Substitutions in a nanobody against phage N-6-adenine-methyltransferase

Target, phage N-6-adenine-methyltransferase: MINKALFSSNRKDWETPQELFNSLNSEFHFTLDAAANQYNHKCSKYYTVEDNGLLQDWSNETVFINPPYGNELKAWVRKAYYQNRIHNNLIVMLLPARTDTKWFHTYINNHAEIRFLKGRIKFVGAKYSAPFPSMVIIFHPQFDSIPEVDPDFAPVSESF

Starting nanobody, numbered sequentially along the chain: QVQLQESGGGLVQAGDSLRLSCAASGRILGTGNMGWFRQAPGKEREFVAASGETDYIADSVKGRFTISRNNAKNTVYLQMNSLKPEDTAVYYCVADVWYDDDDGGGIGQENYWGQGTQVTVSS

Structure prediction before any mutation:
Amino acid sequence: MINKALFSSNRKDWETPQELFNSLNSEFHFTLDAAANQYNHKCSKYYTVEDNGLLQDWSNETVFINPPYGNELKAWVRKAYYQNRIHNNLIVMLLPARTDTKWFHTYINNHAEIRFLKGRIKFVGAKYSAPFPSMVIIFHPQFDSIPEVDPDFAPVSESF
Amino acid sequence: QVQLQESGGGLVQAGDSLRLSCAASGRILGTGNMGWFRQAPGKEREFVAASGETDYIADSVKGRFTISRNNAKNTVYLQMNSLKPEDTAVYYCVADVWYDDDDGGGIGQENYWGQGTQVTVSS
């Protein structure tokens, strides 16, 4: 019986495919999965929903993030941007390719490497491929940059 | 706000055909599976058909019903041929809809159901 599974809506459908993670991990060697749960974490060090990776310090980590894509998505992007600026660490995000958004132009465009993925991702447990395109965002460590430091997080006026 | 609107129901005689349509409207980024359930009086709602990367047809209507969709219009169609009195039911459209989340460019995903359209097949 497949009828209810064809129409289920839950965040498990958004779990990163292992092949995609393995490809990125072979390149970047992640030490932290910042937006995980106890069943779908991709690194030995991870933060769950209950830990709340948005409240954690990501310093001295090479970070992988496949965040929730709902209303908190912009908070994850903002945190990744400032953690990279403050701590000069490598942070990689798997995101929907929403290039029409304020967060894309504020935090990503001209601030990170962008890799647009061909095709549509079939997230683990999903019955169909995502009906939206995806991108991989790479915040590289920077040498000699003088970041605009915000002890609490930058207000909008300091983010460009 | 996403809405599903069914059309095409009515009263027909056994052996006739009907074509049901269901259109999704609103701030839609994309749709996953779209399909149909039906509920006869005194019975539980049962699956009829769905269209997505592949099509699914319930065994009880296989060979008589076909499903198709127009992705540009976010519309799914149920072609019902050789109708029988036991096909009498309220037919409900269902869709997985991915919508523009108004909290700053995120993505929402929900199941949406139509209000239903009556199909009555007289002998």

All structures and binding outcomes here came from computational prediction, and none was measured.

Candidate 1 changed Leu29 to Trp and Thr31 to Val in CDR1 of the starting nanobody, the first reference. Leu29 had rested against target Arg98, and Thr31 had grazed target Pro131. Predicted recognition of the target was intact, and the reference stayed. Trp29 still lay on Arg98, while Val31 had no lasting contact, so the extra hydrophobic bulk apparently added little.

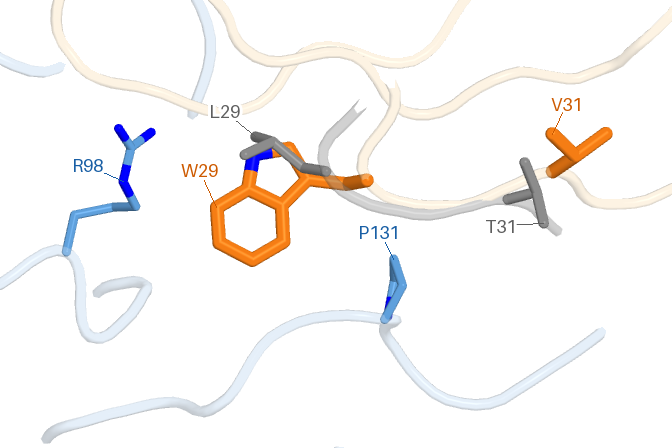
Leu29 to Trp and Thr31 to Val near target Arg98 and Pro131, with old side chains gray, new ones orange and target residues blue. Each close-up shows one of several predicted models, with close polar atoms joined by dashes; the text counts only contacts that most of the models share.

Candidate 2 combined Gly35 to Lys in CDR1 with Asp96 to Asn and Gly106 to Ser in CDR3. Gly35 had brushed target Phe7, Asp96 had contacted target Phe7 and hydrogen-bonded to Tyr128, and the Gly106 backbone had bonded to target Arg98. Predicted binding was impaired, and the candidate was dropped. No reliable pose emerged. Either glycine site may have lacked room for a side chain.

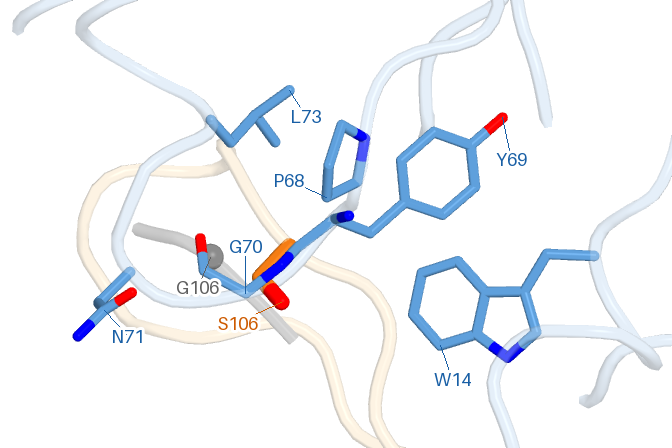
Gly106 to Ser, laid onto the reference pose, near target Tyr69, Gly70 and Asn71.

Candidate 3 changed Leu29 to Ile and, in CDR2, Glu53 to Asp. Leu29 had lain on target Arg98, and Glu53 had hydrogen-bonded to target Ser129. The interface was predicted to bind better, and this became the reference. Both contacts survived, Asp53 also packed against target Tyr128, and binder Ile107 reached Arg98. The shorter acid may have fitted more snugly, though its effect was not separated from that of Ile29.

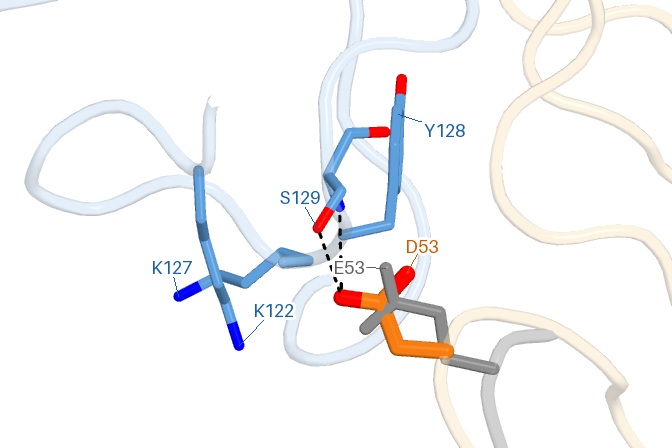
Glu53 to Asp near target Lys127, Tyr128 and Ser129.

Candidate 4 carried Gly32 to Asn and Asn33 to Asp in CDR1, and Gly108 to Phe in CDR3. Gly32 had skimmed target Tyr128 and Pro131, and Gly108 had lacked a stable contact. Asn33 had bonded to the target's Leu6 backbone and touched Phe7 and Tyr128. Modelled recognition was better, and all three were carried forward. Asp33 formed a salt bridge with target Lys127 and a hydrogen bond to Tyr128, while binder Asp96 let go of that tyrosine. Asn32 packed on Tyr128, and Phe108 covered target Gly70 and Asn71. The new charge pair and the added aromatic surface were both plausible contributors.

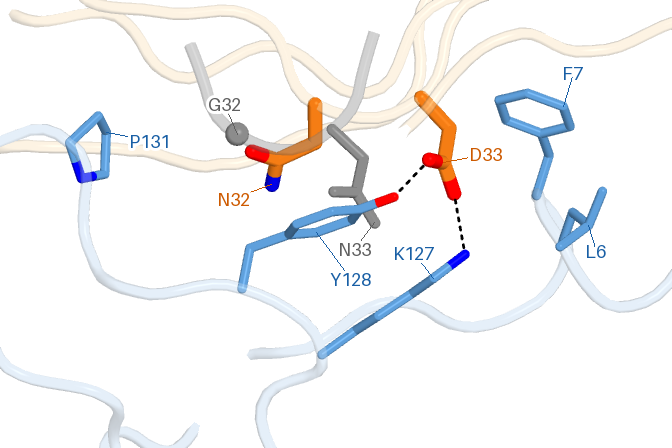
Asn33 to Asp and Gly32 to Asn near target Phe7, Lys127 and Tyr128.

Candidate 5 introduced Tyr56 to Trp in CDR2 and Gly106 to Trp. Tyr56 had leaned on target Leu6, and Gly106 had lightly touched target Tyr69, Gly70, Leu73 and Arg98. Predicted binding was severely impaired, so the reference stood. The model found no dependable placement. An indole probably could not fit where Gly106 ran so close to the target, although Trp56 may also have interfered.

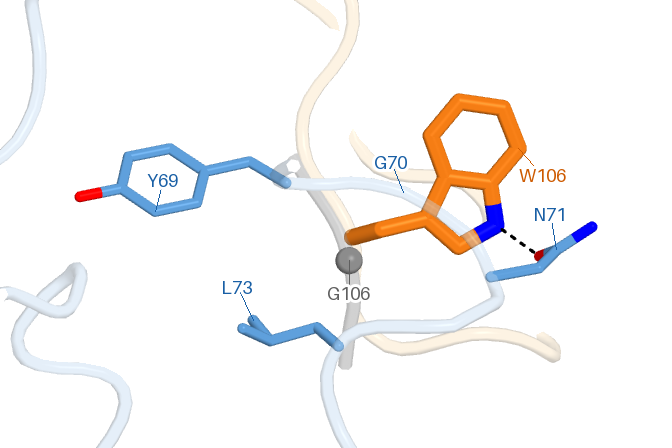
Gly106 to Trp near target Tyr69, Gly70, Asn71 and Leu73.

Candidate 6 combined Gly30 to Lys in CDR1, Asp33 to Ala and Tyr56 to Lys. Gly30 had made no regular contact, Asp33 had engaged target Phe7, Lys127 and Tyr128, and Tyr56 had covered target Leu6. The interface was predicted to bind worse, and none was kept. Lys30 reached target Pro131, but Ala33 retained only Phe7, Lys56 lost Leu6, and binder Asp100 lost its salt bridge to target Arg98. These losses likely outweighed the one gain at position 30.

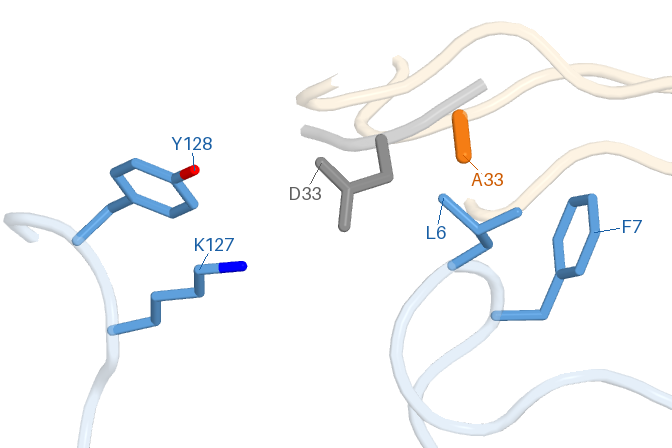
Asp33 to Ala near target Phe7, Lys127 and Tyr128.

Candidate 7 changed only Gly104 to Ser, at a CDR3 position that had grazed target Lys74 and Trp103. Predicted recognition was better, making this the reference. Ser104 added just a faint contact with target Asn71, but the neighboring Gly105 backbone gained a hydrogen bond to Trp103. Serine may have steadied the glycine-rich loop, even though binder Asp102 now lay near the like charge of target Asp100.

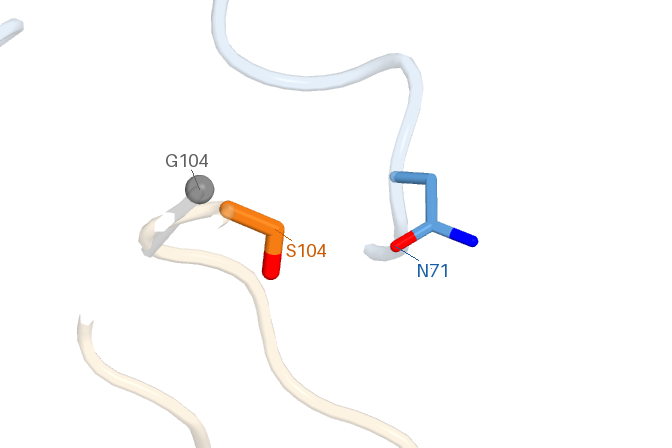
Gly104 to Ser beside target Asn71.

Candidate 8 changed Gln109 to Asn in CDR3, where the backbone had hydrogen-bonded to target Lys12. Computed binding was preserved, and the reference did not change. Asn109 only brushed target Ser9, while binder Asp33 and Ala50 gained contact with target Leu6. The gains and the lost bond may have balanced.

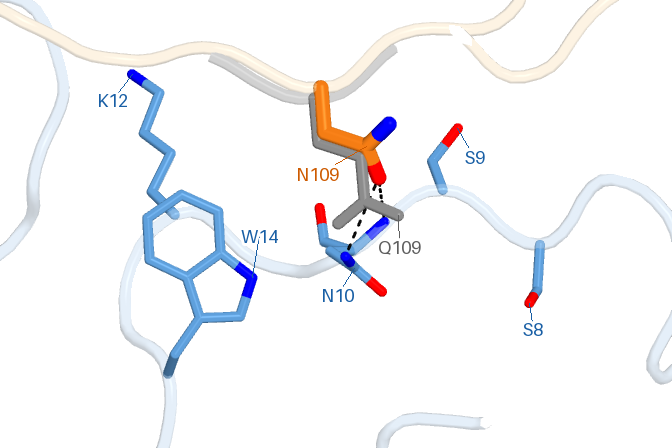
Gln109 to Asn near target Ser9, Lys12 and Trp14.

Candidate 9 carried Ala50 to Phe in CDR2, with Asp102 to His and Ile107 to Phe in CDR3. Ala50 had touched target Phe7, and Asp102 had paired with target Arg98. Ile107 had nestled among target Pro96, Arg98 and Phe132, its backbone bonded to that of Tyr69. The interface was predicted to bind far worse, and the candidate was discarded. It had no trustworthy pose. Rings may have crowded two already filled sites, and histidine removed a negative charge beside Arg98.

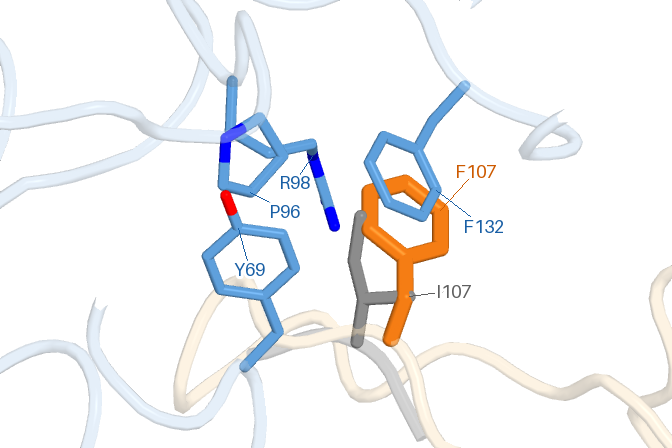
Ile107 to Phe near target Tyr69, Pro96, Arg98 and Phe132.

Candidate 10 restored two starting residues through Ile29 to Leu and Asp53 to Glu. In the reference, Ile29 had rested on target Pro131, and Asp53 had packed against target Tyr128 and bonded to it through the backbone. Predicted recognition was poorer, so Ile29 and Asp53 stayed. The contacts were unchanged and did not explain the decline, but the result agreed with candidate 3 in favoring the Ile and Asp pair.

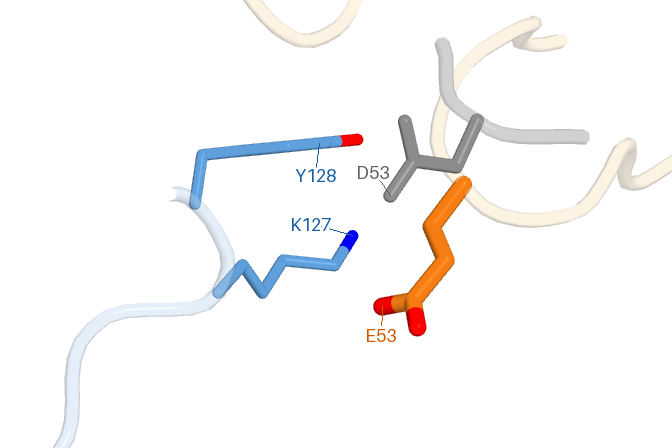
Asp53 to Glu near target Lys127 and Tyr128.

Candidate 11 combined Asp33 to Asn, Tyr56 to Gln and, in CDR3, Gly105 to Arg. Asp33 had held target Lys127 and Tyr128, Tyr56 had lain across target Ile2 and Leu6, and the Gly105 backbone had bonded to target Trp103. Modelled binding was greatly impaired, and the reference was retained. No convincing pose was found. The lost charge, the lost ring or the bulky arginine could each have been responsible.

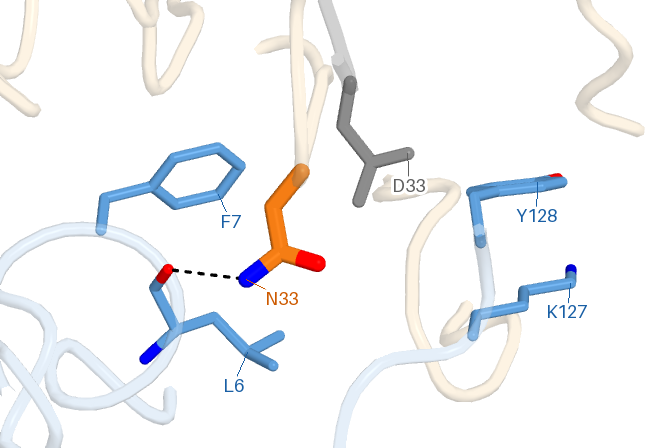
Asp33 to Asn near target Phe7, Lys127 and Tyr128.

Candidate 12 changed Asp96 to Glu, a residue that by then only skimmed target Phe7. The interface was predicted to bind no differently, and the reference stayed. Glu96 touched Phe7 just as lightly, suggesting that either acid could be accommodated.

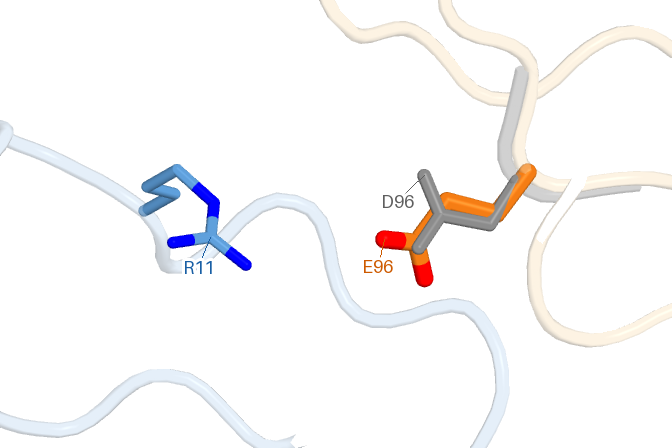
Asp96 to Glu with target Arg11.

Candidate 13 carried Gly35 to Gln, Asp96 to Pro and, in CDR3, Asn111 to Glu. Gly35 and Asp96 had brushed target Phe7, while Asn111 had packed against it and bonded to its backbone. Predicted recognition was poorer, and the candidate was set aside. The nanobody took a different pose, with Gln35 and Glu111 engaging target Arg85 and Pro96 touching target Thr106. Altering three neighbors of Phe7 together probably spoiled its seat on the binder.

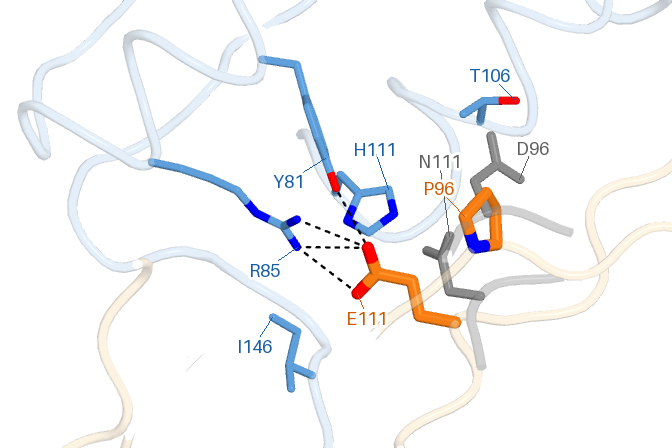
Asn111 to Glu and Asp96 to Pro near target Tyr81, Arg85 and Thr106, with the old binder laid onto the new pose.

Candidate 14 joined Thr54 to Lys in CDR2 with Asp96 to Glu and Gln109 to Asn. Thr54 had made no lasting contact, Asp96 had grazed target Phe7, and the Gln109 backbone had bonded to target Lys12. Predicted binding was improved, and this became the reference. Glu96 and Asn109 both packed on target Ser9, and binder Asp33 gained contact with target Leu6 and a bond to the Phe7 backbone. Lys54 stayed clear of the target. Since Glu96 and Asn109 had each been neutral alone, they may have cooperated, or Lys54 may have acted indirectly.

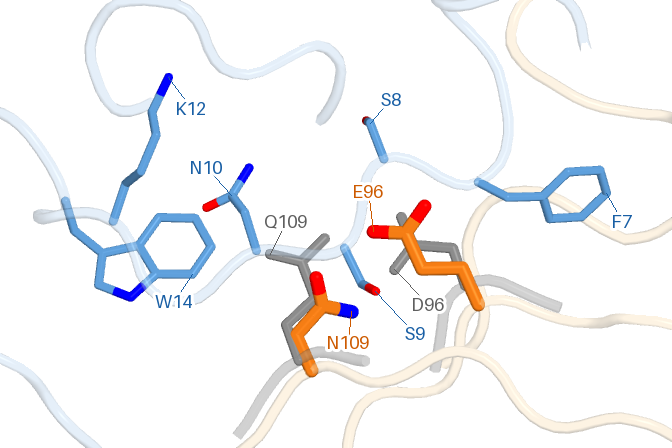
Gln109 to Asn and Asp96 to Glu near target Phe7, Ser9 and Lys12.

Candidate 15 combined Asp33 to Asn, Phe108 to Gly and Asn109 to Ile. Asp33 had engaged target Leu6, Phe7, Lys127 and Tyr128, Phe108 had covered target Gly70 and Asn71, and Asn109 had touched target Ser9. The interface was predicted to bind far worse, and the reference held. Asn33 kept contact with Leu6 and Phe7 but lost Lys127 and Tyr128, Gly108 had no stable partner, and Ile109 shifted to target Trp14. Losing the salt bridge and the ring together was the likely cause.

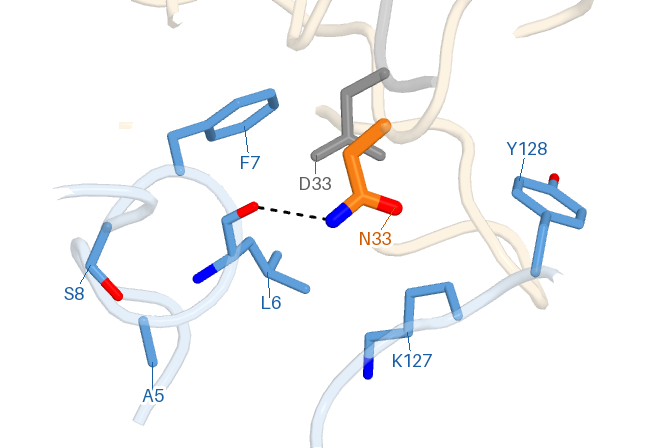
Asp33 to Asn near target Leu6, Phe7, Lys127 and Tyr128.

Candidate 14 was the best design overall, with a confidently modelled interface and far better predicted binding than the start: QVQLQESGGGLVQAGDSLRLSCAASGRIIGTNDMGWFRQAPGKEREFVAASGDKDYIADSVKGRFTISRNNAKNTVYLQMNSLKPEDTAVYYCVAEVWYDDDDSGGIFNENYWGQGTQVTVSS

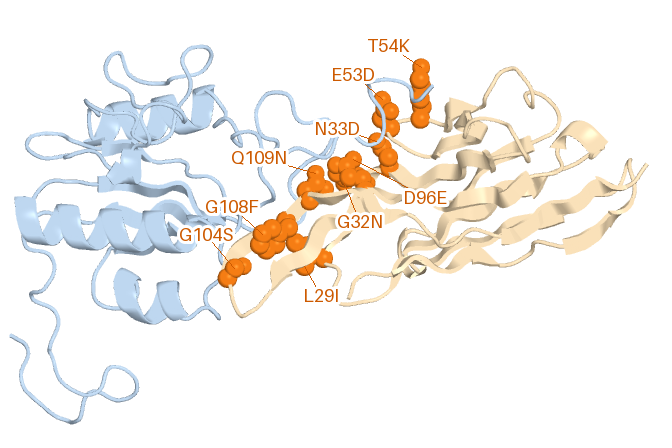
The final complex, with the target pale blue, the binder pale orange and side chains that differ from the start as orange spheres.

The predictions favored a binder that cradled target Leu6 and Phe7 with Phe47, Ala50, Tyr56, Val94 and Asn111, and met target Lys127 with short acids at positions 33 and 53. Every candidate that removed Asp33 fared worse, though always alongside other substitutions. In CDR3, the favored design placed Trp98 against target Trp14, Pro131 and Phe132, and the branched Ile107 against target Pro96, Arg98 and Phe132. Binder Asp100 paired with Arg98, and Phe108 covered target Gly70 and Asn71. Polar Glu96 and Asn109 suited target Ser9, and serine was preferred to glycine at binder position 104.

The predictions disfavored combinations that replaced binder Gly35, Gly105, Gly106 or Tyr56, or that put rings at positions 50 and 107. Added bulk appeared to help where surface lay uncovered, and to hurt where the binder already fitted closely.